# Antibody Fv design against a mycobacterial STAS domain

The target was a STAS domain-containing protein from Mycobacteriaceae, or possibly one domain of it.

Target sequence (residues written without a prefix): MTTEELNPEAVRIAVAGDLDASNHDQFADYVWRRTAECRRLVLDLRGLEFFSTAGINAIAAIDGWCAEAGIEWTLLANPMVTRVLQICDEHPGTAAASV

Starting Fv (heavy chain H: and light chain L:, each numbered sequentially): VH: EVQLVESGPGLVKPSETLSLTCTVSRFSNSRYLYTWIRQPPGKGLEWIGGIYNDGRTYYSSWAKSRVTISVDTSKNQFSLKLSSVTAADTAVYYCARGFPLTILPSAGLGLWGQGTLVTVSS VL: DIQMTQSPSSLSASVGDRVTITCQSIKSSEYFSVGWYQQKPGKAPKLLIYEASNLESGVPSRFSGSGSGTDFTLTISSLQPEDFATYYCAGSDINSNVLTFGQGTKVEIK

Predicted complex (target, then binder):
């Protein structure tokens, strides 16, 4: 995971490799610590090679924090991440069964 | 599958307010940007603005003074109002939606309505 | 708002030809990127490419996107009869919550 300050109010966090049950809490904590004083976040997941339902839960937590803190954020995703998010959104019964 | 359908009057008189509704078959709990795009006959696409399901709005620079976009999640609808219309506002109006959790620039607009023609004429 | 310039404004090509369409932003940003859209007469636009190079689900693999910064390209590696359409790029970045379409490129099949 890497952090880049885009300007005084914005950070980019880039993630490569895997995002799964083994590291999703570390990932979420990393993001929270890096966004404490920003107003915009770019979460760059284009480097991910694997993205699980545990990763979806981490993204949902980030969305909740940003909403509460008034942080605008956007996701940069690759096709795999995009498809996983769309499938879970289009088929909530499948996602609910796995939780 | 989620579908978007534009509805509203096809004819609007000059100086009046153009009012359109986009009905979404199912609003998601995920954050999406819902947008309006127009296309004058024989011309290119022009982005008007968008709204998140939490009510935050964004507008193109020309739209800020004349356009209001709103959302009613209890009715699965978002709306466009364009004030003080002229013949230049005659166009096909589309509603569209991006990908979950992304803002327009990098995600693209993957889901579109069929469009509705609005003619501004006396 | 970001200005987007497509070129060419129109072109004619034969089935099997390689077609290249370019899109240029006047304003540059580290996180500026584009989507590419196909529109057939009387139909709504269809997303082909998102984030410059990612192929949308269900889009044929002959379509590809490339580029970064201010210059972006859509390529059709082997033009098919069903590819007759007008193509649009649309761009934005993280500092602008505004999407801007290019003026379009009409592709005609000889």

Every structure and outcome here reflects a computed view of the interface, not a laboratory measurement.

## 1. H:S106A and L:N95A

The first candidate carried two alanine substitutions. H:S106, in CDR-H3, had no consistent contact with the target, and L:N95, in CDR-L3, only grazed N7 and R40.

Introduced into the starting design, the pair produced no net change in predicted binding. H:A106 remained out of contact, while L:A95 hydrogen-bonded to R40 through its own backbone, which needs no particular side chain. Neither original side chain appeared to contribute much, and the starting design was retained.

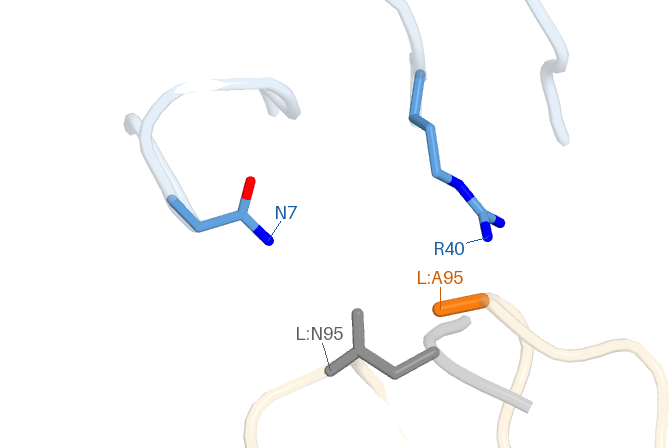
L:N95A beside target N7 and R40, with the old side chain gray, the new one orange and the target's residues blue, as in all the close-ups. The close-ups each come from a single predicted structure, whose polar contacts are dashed; only those that persist from model to model count as bonds in the text.

## 2. H:R26S

H:R26, in CDR-H1, formed a hydrogen bond to the backbone of D89, a helical residue of the target. This candidate shortened it to serine.

The variant came out level with the starting design in predicted affinity and was set aside. H:S26 had no lasting contact with the target. The lost bond was probably worth little, as is common when a long, flexible side chain must be immobilized to make one.

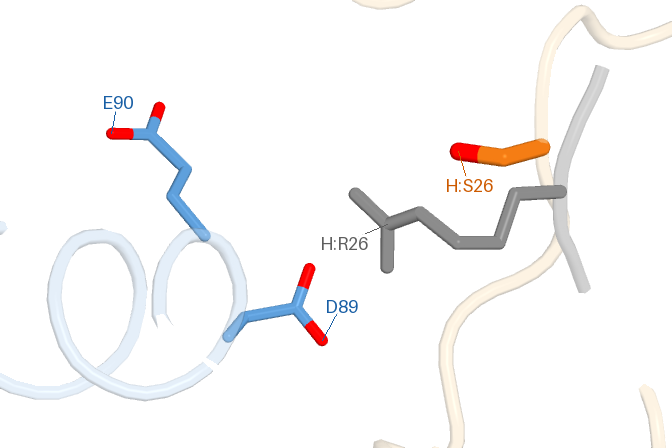
H:R26S with target D89 and E90.

## 3. H:R26V and L:E30N

Here valine replaced H:R26 and its bond to the D89 backbone. Asparagine also replaced L:E30, a CDR-L1 residue whose negative charge lay close to that of E4.

The predicted verdict was an equivalent binder, and neither substitution was kept. H:V26 did not engage the target, and L:N30 brushed L6. Removing the like-charge pairing brought no visible benefit, perhaps because water already screened it, although the two substitutions could have offset each other.

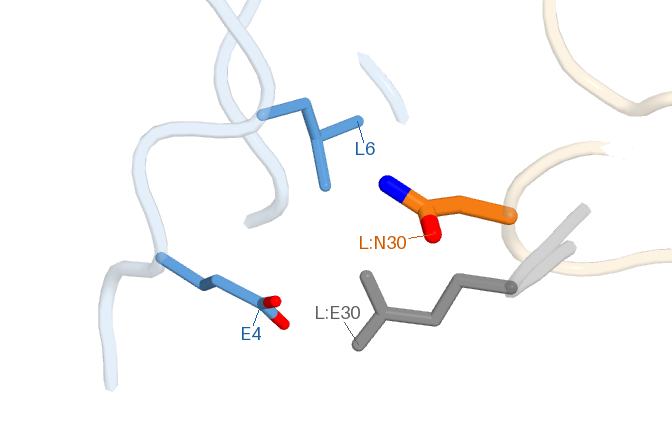
L:E30N with target E4 and L6.

## 4. H:S28A

H:S28, also in CDR-H1, hydrogen-bonded to D89. Substituting alanine removed just its hydroxyl group.

Against the best design so far, H:S28A was predicted to leave binding essentially unchanged, and it was not adopted. The alanine made no persistent contact. H:S30 and H:Y32 also bonded to D89 in the starting design, so the aspartate probably had enough partners to spare one.

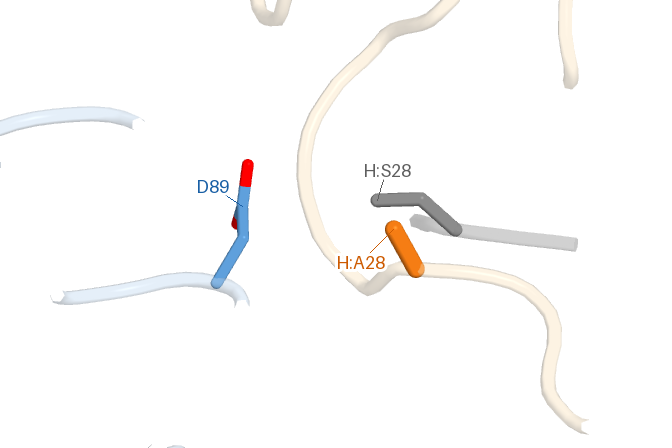
H:S28A with target D89.

## 5. H:T102Q

H:T102, in CDR-H3, lay lightly against the target strand at T74 and L75. It was replaced by the longer glutamine.

The change was neutral for predicted binding. H:Q102 reached the helical residue T82 and formed a hydrogen bond, but the bond from H:S30 to D89 disappeared. One polar contact may simply have been traded for another, and the starting design stayed in place.

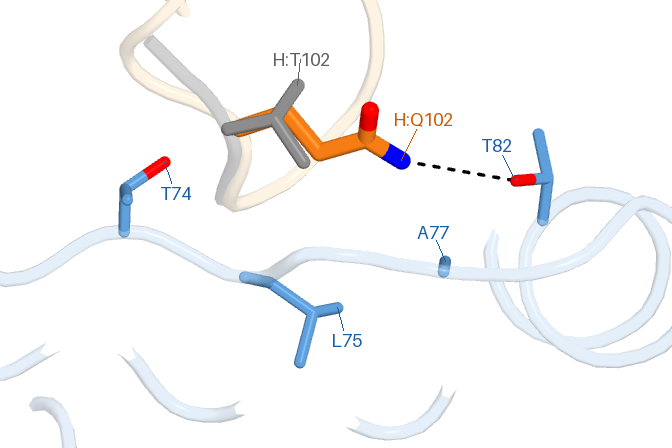
H:T102Q with target T74, L75, A77 and T82.

## 6. L:E51I and L:N54R

Both substitutions fell in CDR-L2. L:E51 made glancing contact with R46, L75, L76 and A77, while L:N54 packed against P79.

Introduced into the best design so far, the pair produced a large loss in predicted binding and was discarded. The complex could not be modelled with confidence, so there were no new contacts to interpret. Removing an acid and adding a base may have been unfavorable near R46, or arginine may have fitted poorly against P79. Neither substitution was tested alone, so the cause remained open.

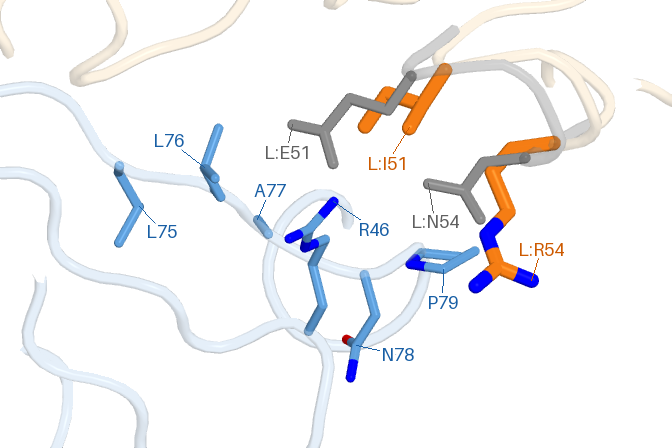
L:N54R and L:E51I with target R46, L75, L76, A77, N78 and P79.

## 7. H:R31L and L:Y31E

H:R31, in CDR-H1, formed a salt bridge with D63. L:Y31, in CDR-L1, hydrogen-bonded to E4 and R12 and packed against L6 and R12. They became leucine and glutamate, respectively.

Predicted affinity fell sharply for this variant, and it was dropped. No reliable binding arrangement emerged. The candidate had given up both a salt bridge and an aromatic ring, while adding a second acid beside L:E30 and near E4. Any of these could have contributed to the loss.

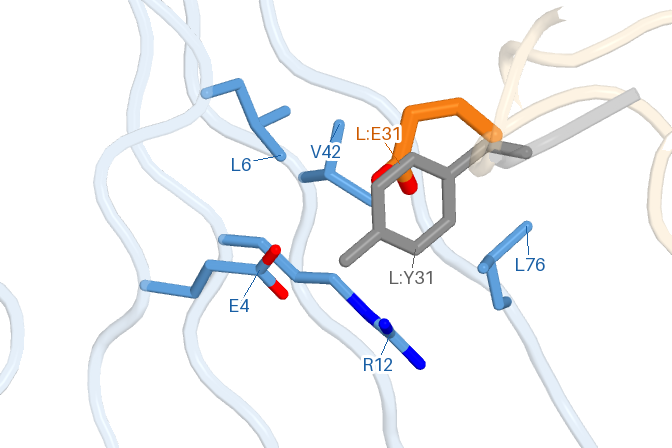
L:Y31E with target E4, L6, R12, V42 and L76.

## 8. H:R26K

This candidate exchanged H:R26, which bonded to the D89 backbone, for lysine, preserving the positive charge.

The computed verdict was a comparable binder, and arginine was retained. H:K26 lost the hydrogen bond and only skimmed E90. With serine, lysine and, in a paired substitution, valine all tolerated, the position seemed to demand neither a particular size nor a charge.

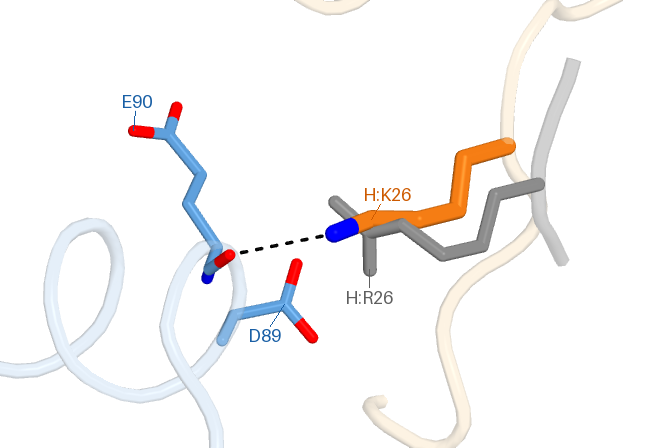
H:R26K with target D89 and E90.

## 9. H:F99L

H:F99, in CDR-H3, rested against T82 and Q86 on one face of a target helix. Leucine kept the position hydrophobic but removed the ring.

Against the best design so far, H:F99L was predicted to bind about equally well and was not carried forward. H:L99 made only faint contact with the same two residues. Both are polar, so covering them closely with a ring probably offered little hydrophobic benefit.

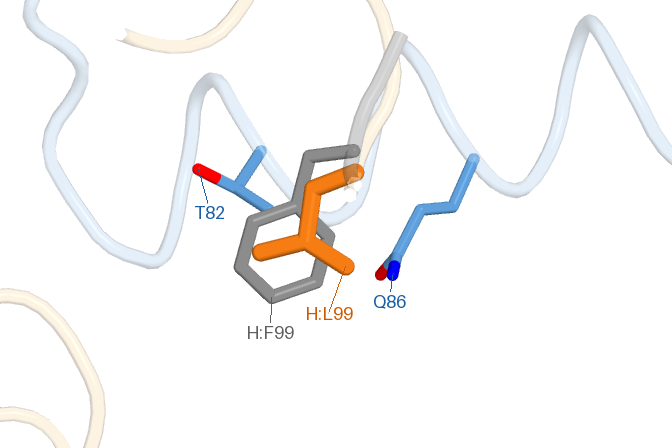
H:F99L with target T82 and Q86.

## 10. L:Y50A and L:N97W

The framework residue L:Y50 packed against P79 and T82, and L:N97, in CDR-L3, had marginal contact with E72. The candidate removed an aromatic side chain from the first position and added one at the second.

Together the changes were neutral for modelled binding, and neither was kept. L:A50 lost contact, while L:W97 packed against T74. H:T102 gained a backbone-to-backbone hydrogen bond with L75, and L:E30 no longer sat close to E4. However, H:L101 stopped packing against W73, as did H:I103 against T74. The interface appeared to have rearranged, with gains and losses roughly cancelling.

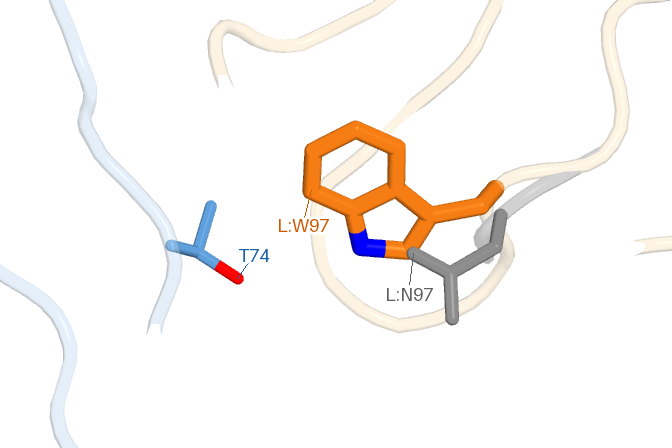
L:N97W with target T74, with the old binder laid onto the new pose.

## 11. H:S30F

H:S30 was one of the CDR-H1 residues hydrogen-bonded to D89. Phenylalanine replaced its small polar side chain with a large nonpolar one.

Introduced into the starting design, H:S30F produced a gain in predicted binding, and this candidate became the best design so far. The ring packed against L85 and D89. Elsewhere, H:R26 gained a salt bridge with D89, and H:F99 lost its packing against Q86. Burying nonpolar surface at L85 was likely worth more than one of several hydrogen bonds to D89, and the new salt bridge may have helped compensate.

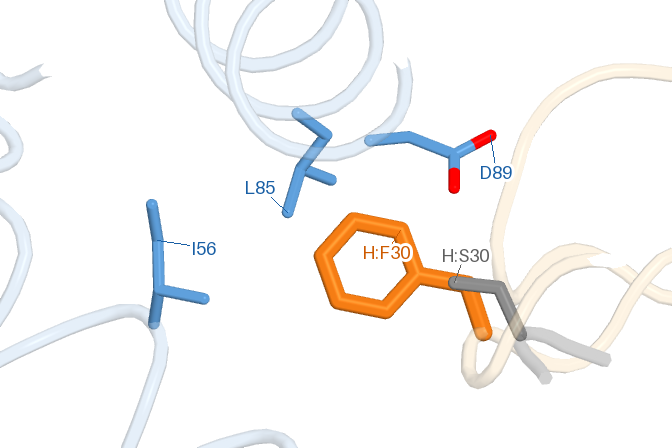
H:S30F with target I56, L85 and D89.

## 12. H:L101F and L:N95G

In the design carrying H:F30, the CDR-H3 residue H:L101 packed against W73, L75 and L85 and shared a backbone-to-backbone hydrogen bond with L75. L:N95 just reached R40. They became phenylalanine and glycine, respectively.

This variant gained in predicted affinity, and both substitutions were carried forward. H:F101 preserved the leucine's contacts and added packing against I59 and D63, while L:G95 still only grazed R40. The larger ring plausibly filled more of the mostly hydrophobic space between the target's strand and helices. The contacts pointed toward H:L101F, but a contribution from the glycine, perhaps through loop flexibility, could not be excluded.

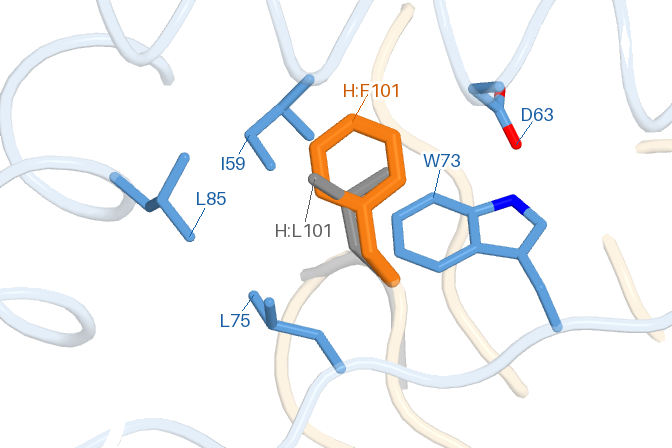
H:L101F with target I59, D63, W73, L75 and L85.

## 13. H:R31A

In the best design so far, H:R31 formed a salt bridge with D63, packed against W73 and hydrogen-bonded to the W73 backbone. This candidate cut it back to alanine.

The predicted verdict was an equivalent binder, so the arginine stayed. H:A31 retained only a slight contact with D63, while H:R56 gained packing against E72 and H:P100 against Q86. Those contacts may have made up the difference, or the salt bridge may have been worth little. This cast some suspicion on L:Y31E in candidate 7, although that candidate had a different background and leucine at H:31.

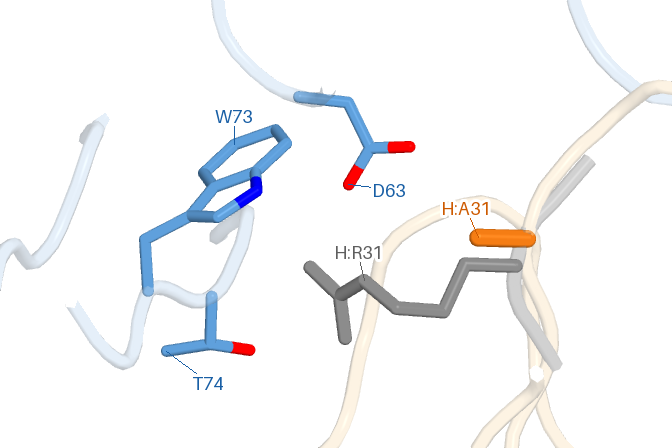
H:R31A with target D63, W73 and T74.

## 14. H:Y52L

H:Y52, in CDR-H2, had no regular contact with the target. It was replaced by the smaller, nonaromatic leucine.

Against the best design so far, H:Y52L was predicted to make a better binder, and it was adopted. H:L52 did not engage the target either, and the only added contact was H:P100 packing against Q86. The contacts did not explain the gain, since that packing had also appeared in candidate 13 without a net benefit. An indirect effect on the neighboring loops was one possibility.

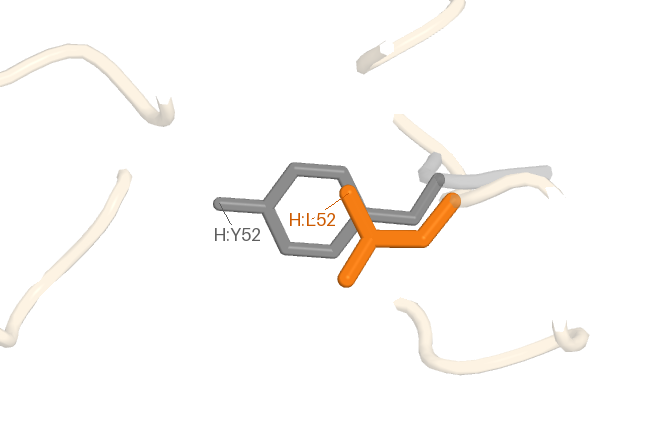
H:Y52L, with no target residue close enough to be drawn.

## 15. H:Y34W and H:I103L

H:Y34, in CDR-H1, made no sustained contact with the target. H:I103, in CDR-H3, packed against T74 and hydrogen-bonded to it through the binder's backbone. They became tryptophan and leucine, respectively.

The pair was neutral for predicted binding and was not retained. H:W34 stayed out of contact, and H:L103 kept both interactions with T74 while adding packing against E72. Either aliphatic side chain seemed adequate here, probably because the backbone bond did not depend on which one was present.

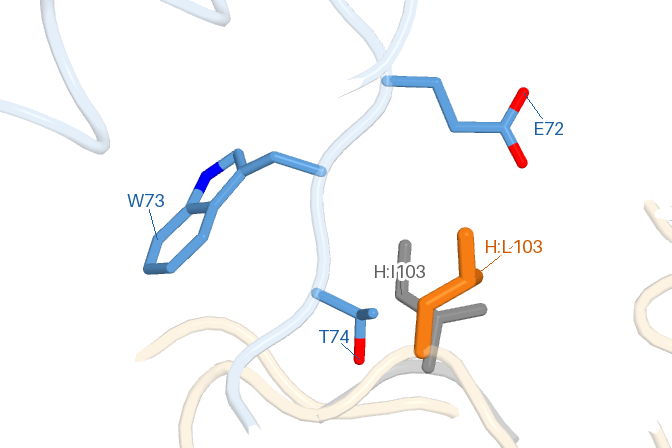
H:I103L with target E72, W73 and T74.

## 16. H:R26 retained, L:E30G

L:E30 still placed its negative charge near E4. Substituting glycine removed the side chain altogether.

Introduced into the best design so far, L:E30G produced no net change in predicted binding and was left out. L:G30 had no stable contact, and L:E51 gained packing against L76. Together with the asparagine in candidate 3, this suggested that any repulsion from E4 was mild.

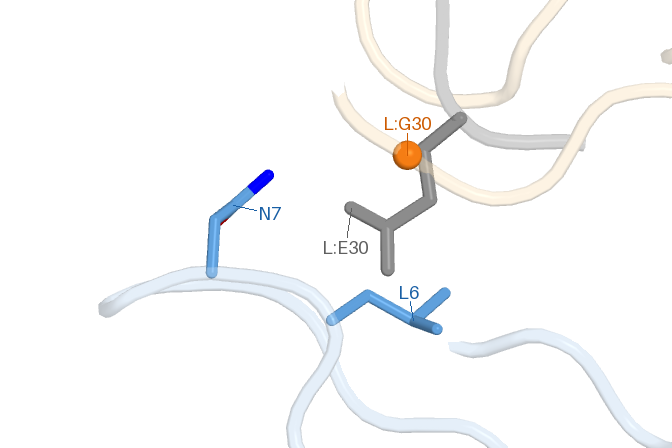
L:E30G with target L6 and N7.

## The resulting design

The best design overall was candidate 14, which carried H:S30F, H:Y52L, H:L101F and L:N95G. Its predicted binding was far better than that of the starting design, and its interface was modelled with moderate confidence.

Final Fv: VH: EVQLVESGPGLVKPSETLSLTCTVSRFSNFRYLYTWIRQPPGKGLEWIGGILNDGRTYYSSWAKSRVTISVDTSKNQFSLKLSSVTAADTAVYYCARGFPFTILPSAGLGLWGQGTLVTVSS VL: DIQMTQSPSSLSASVGDRVTITCQSIKSSEYFSVGWYQQKPGKAPKLLIYEASNLESGVPSRFSGSGSGTDFTLTISSLQPEDFATYYCAGSDIGSNVLTFGQGTKVEIK

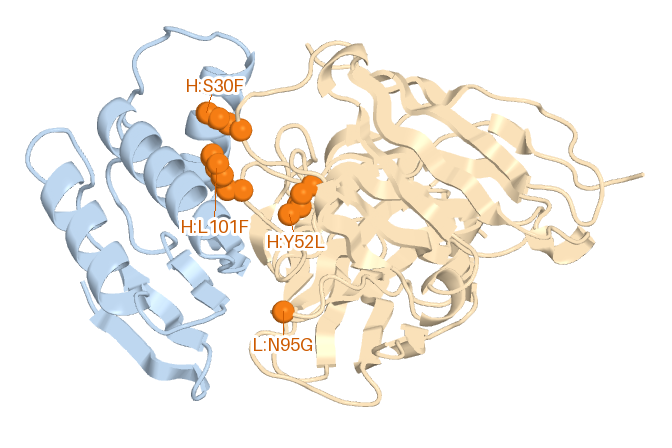
The whole final complex, with the target pale blue, the binder pale orange and the side chains that differ from the start as orange spheres.

## What the predictions favored for this target

The predictions favored large hydrophobic side chains on the surface around L85. In the final model, H:F30 covered I56, L85, C88 and D89, while H:F101 lay against I59, D63, W73, L75 and L85. H:P100 added packing against L85 and Q86. The evidence was most direct for phenylalanine at H:30, because H:F101 arrived together with L:G95. Leucine was preferred to tyrosine at H:52, for no clear reason.

CDR-H3 also held the target strand through hydrogen bonds from H:F101 and H:T102 to the L75 backbone, and from the H:I103 backbone to T74. Isoleucine or leucine suited H:103, and phenylalanine or leucine suited H:99.

Polar contacts with D89, D63 and E72 completed the heavy-chain interface, but those tested were individually dispensable. H:R26, H:S28 and H:R31 could each be shortened with little predicted cost, and removing the charge at L:30 brought no gain.

On the light chain, the predictions favored keeping the ring of L:Y31 against L6, R12 and L76, along with L:E51 and the small polar L:N54 beside P79. The combinations to avoid were L:E51I with L:N54R, and H:R31L with L:Y31E. Each altered charge at the interface and caused a large predicted loss that could not be assigned to a single substitution.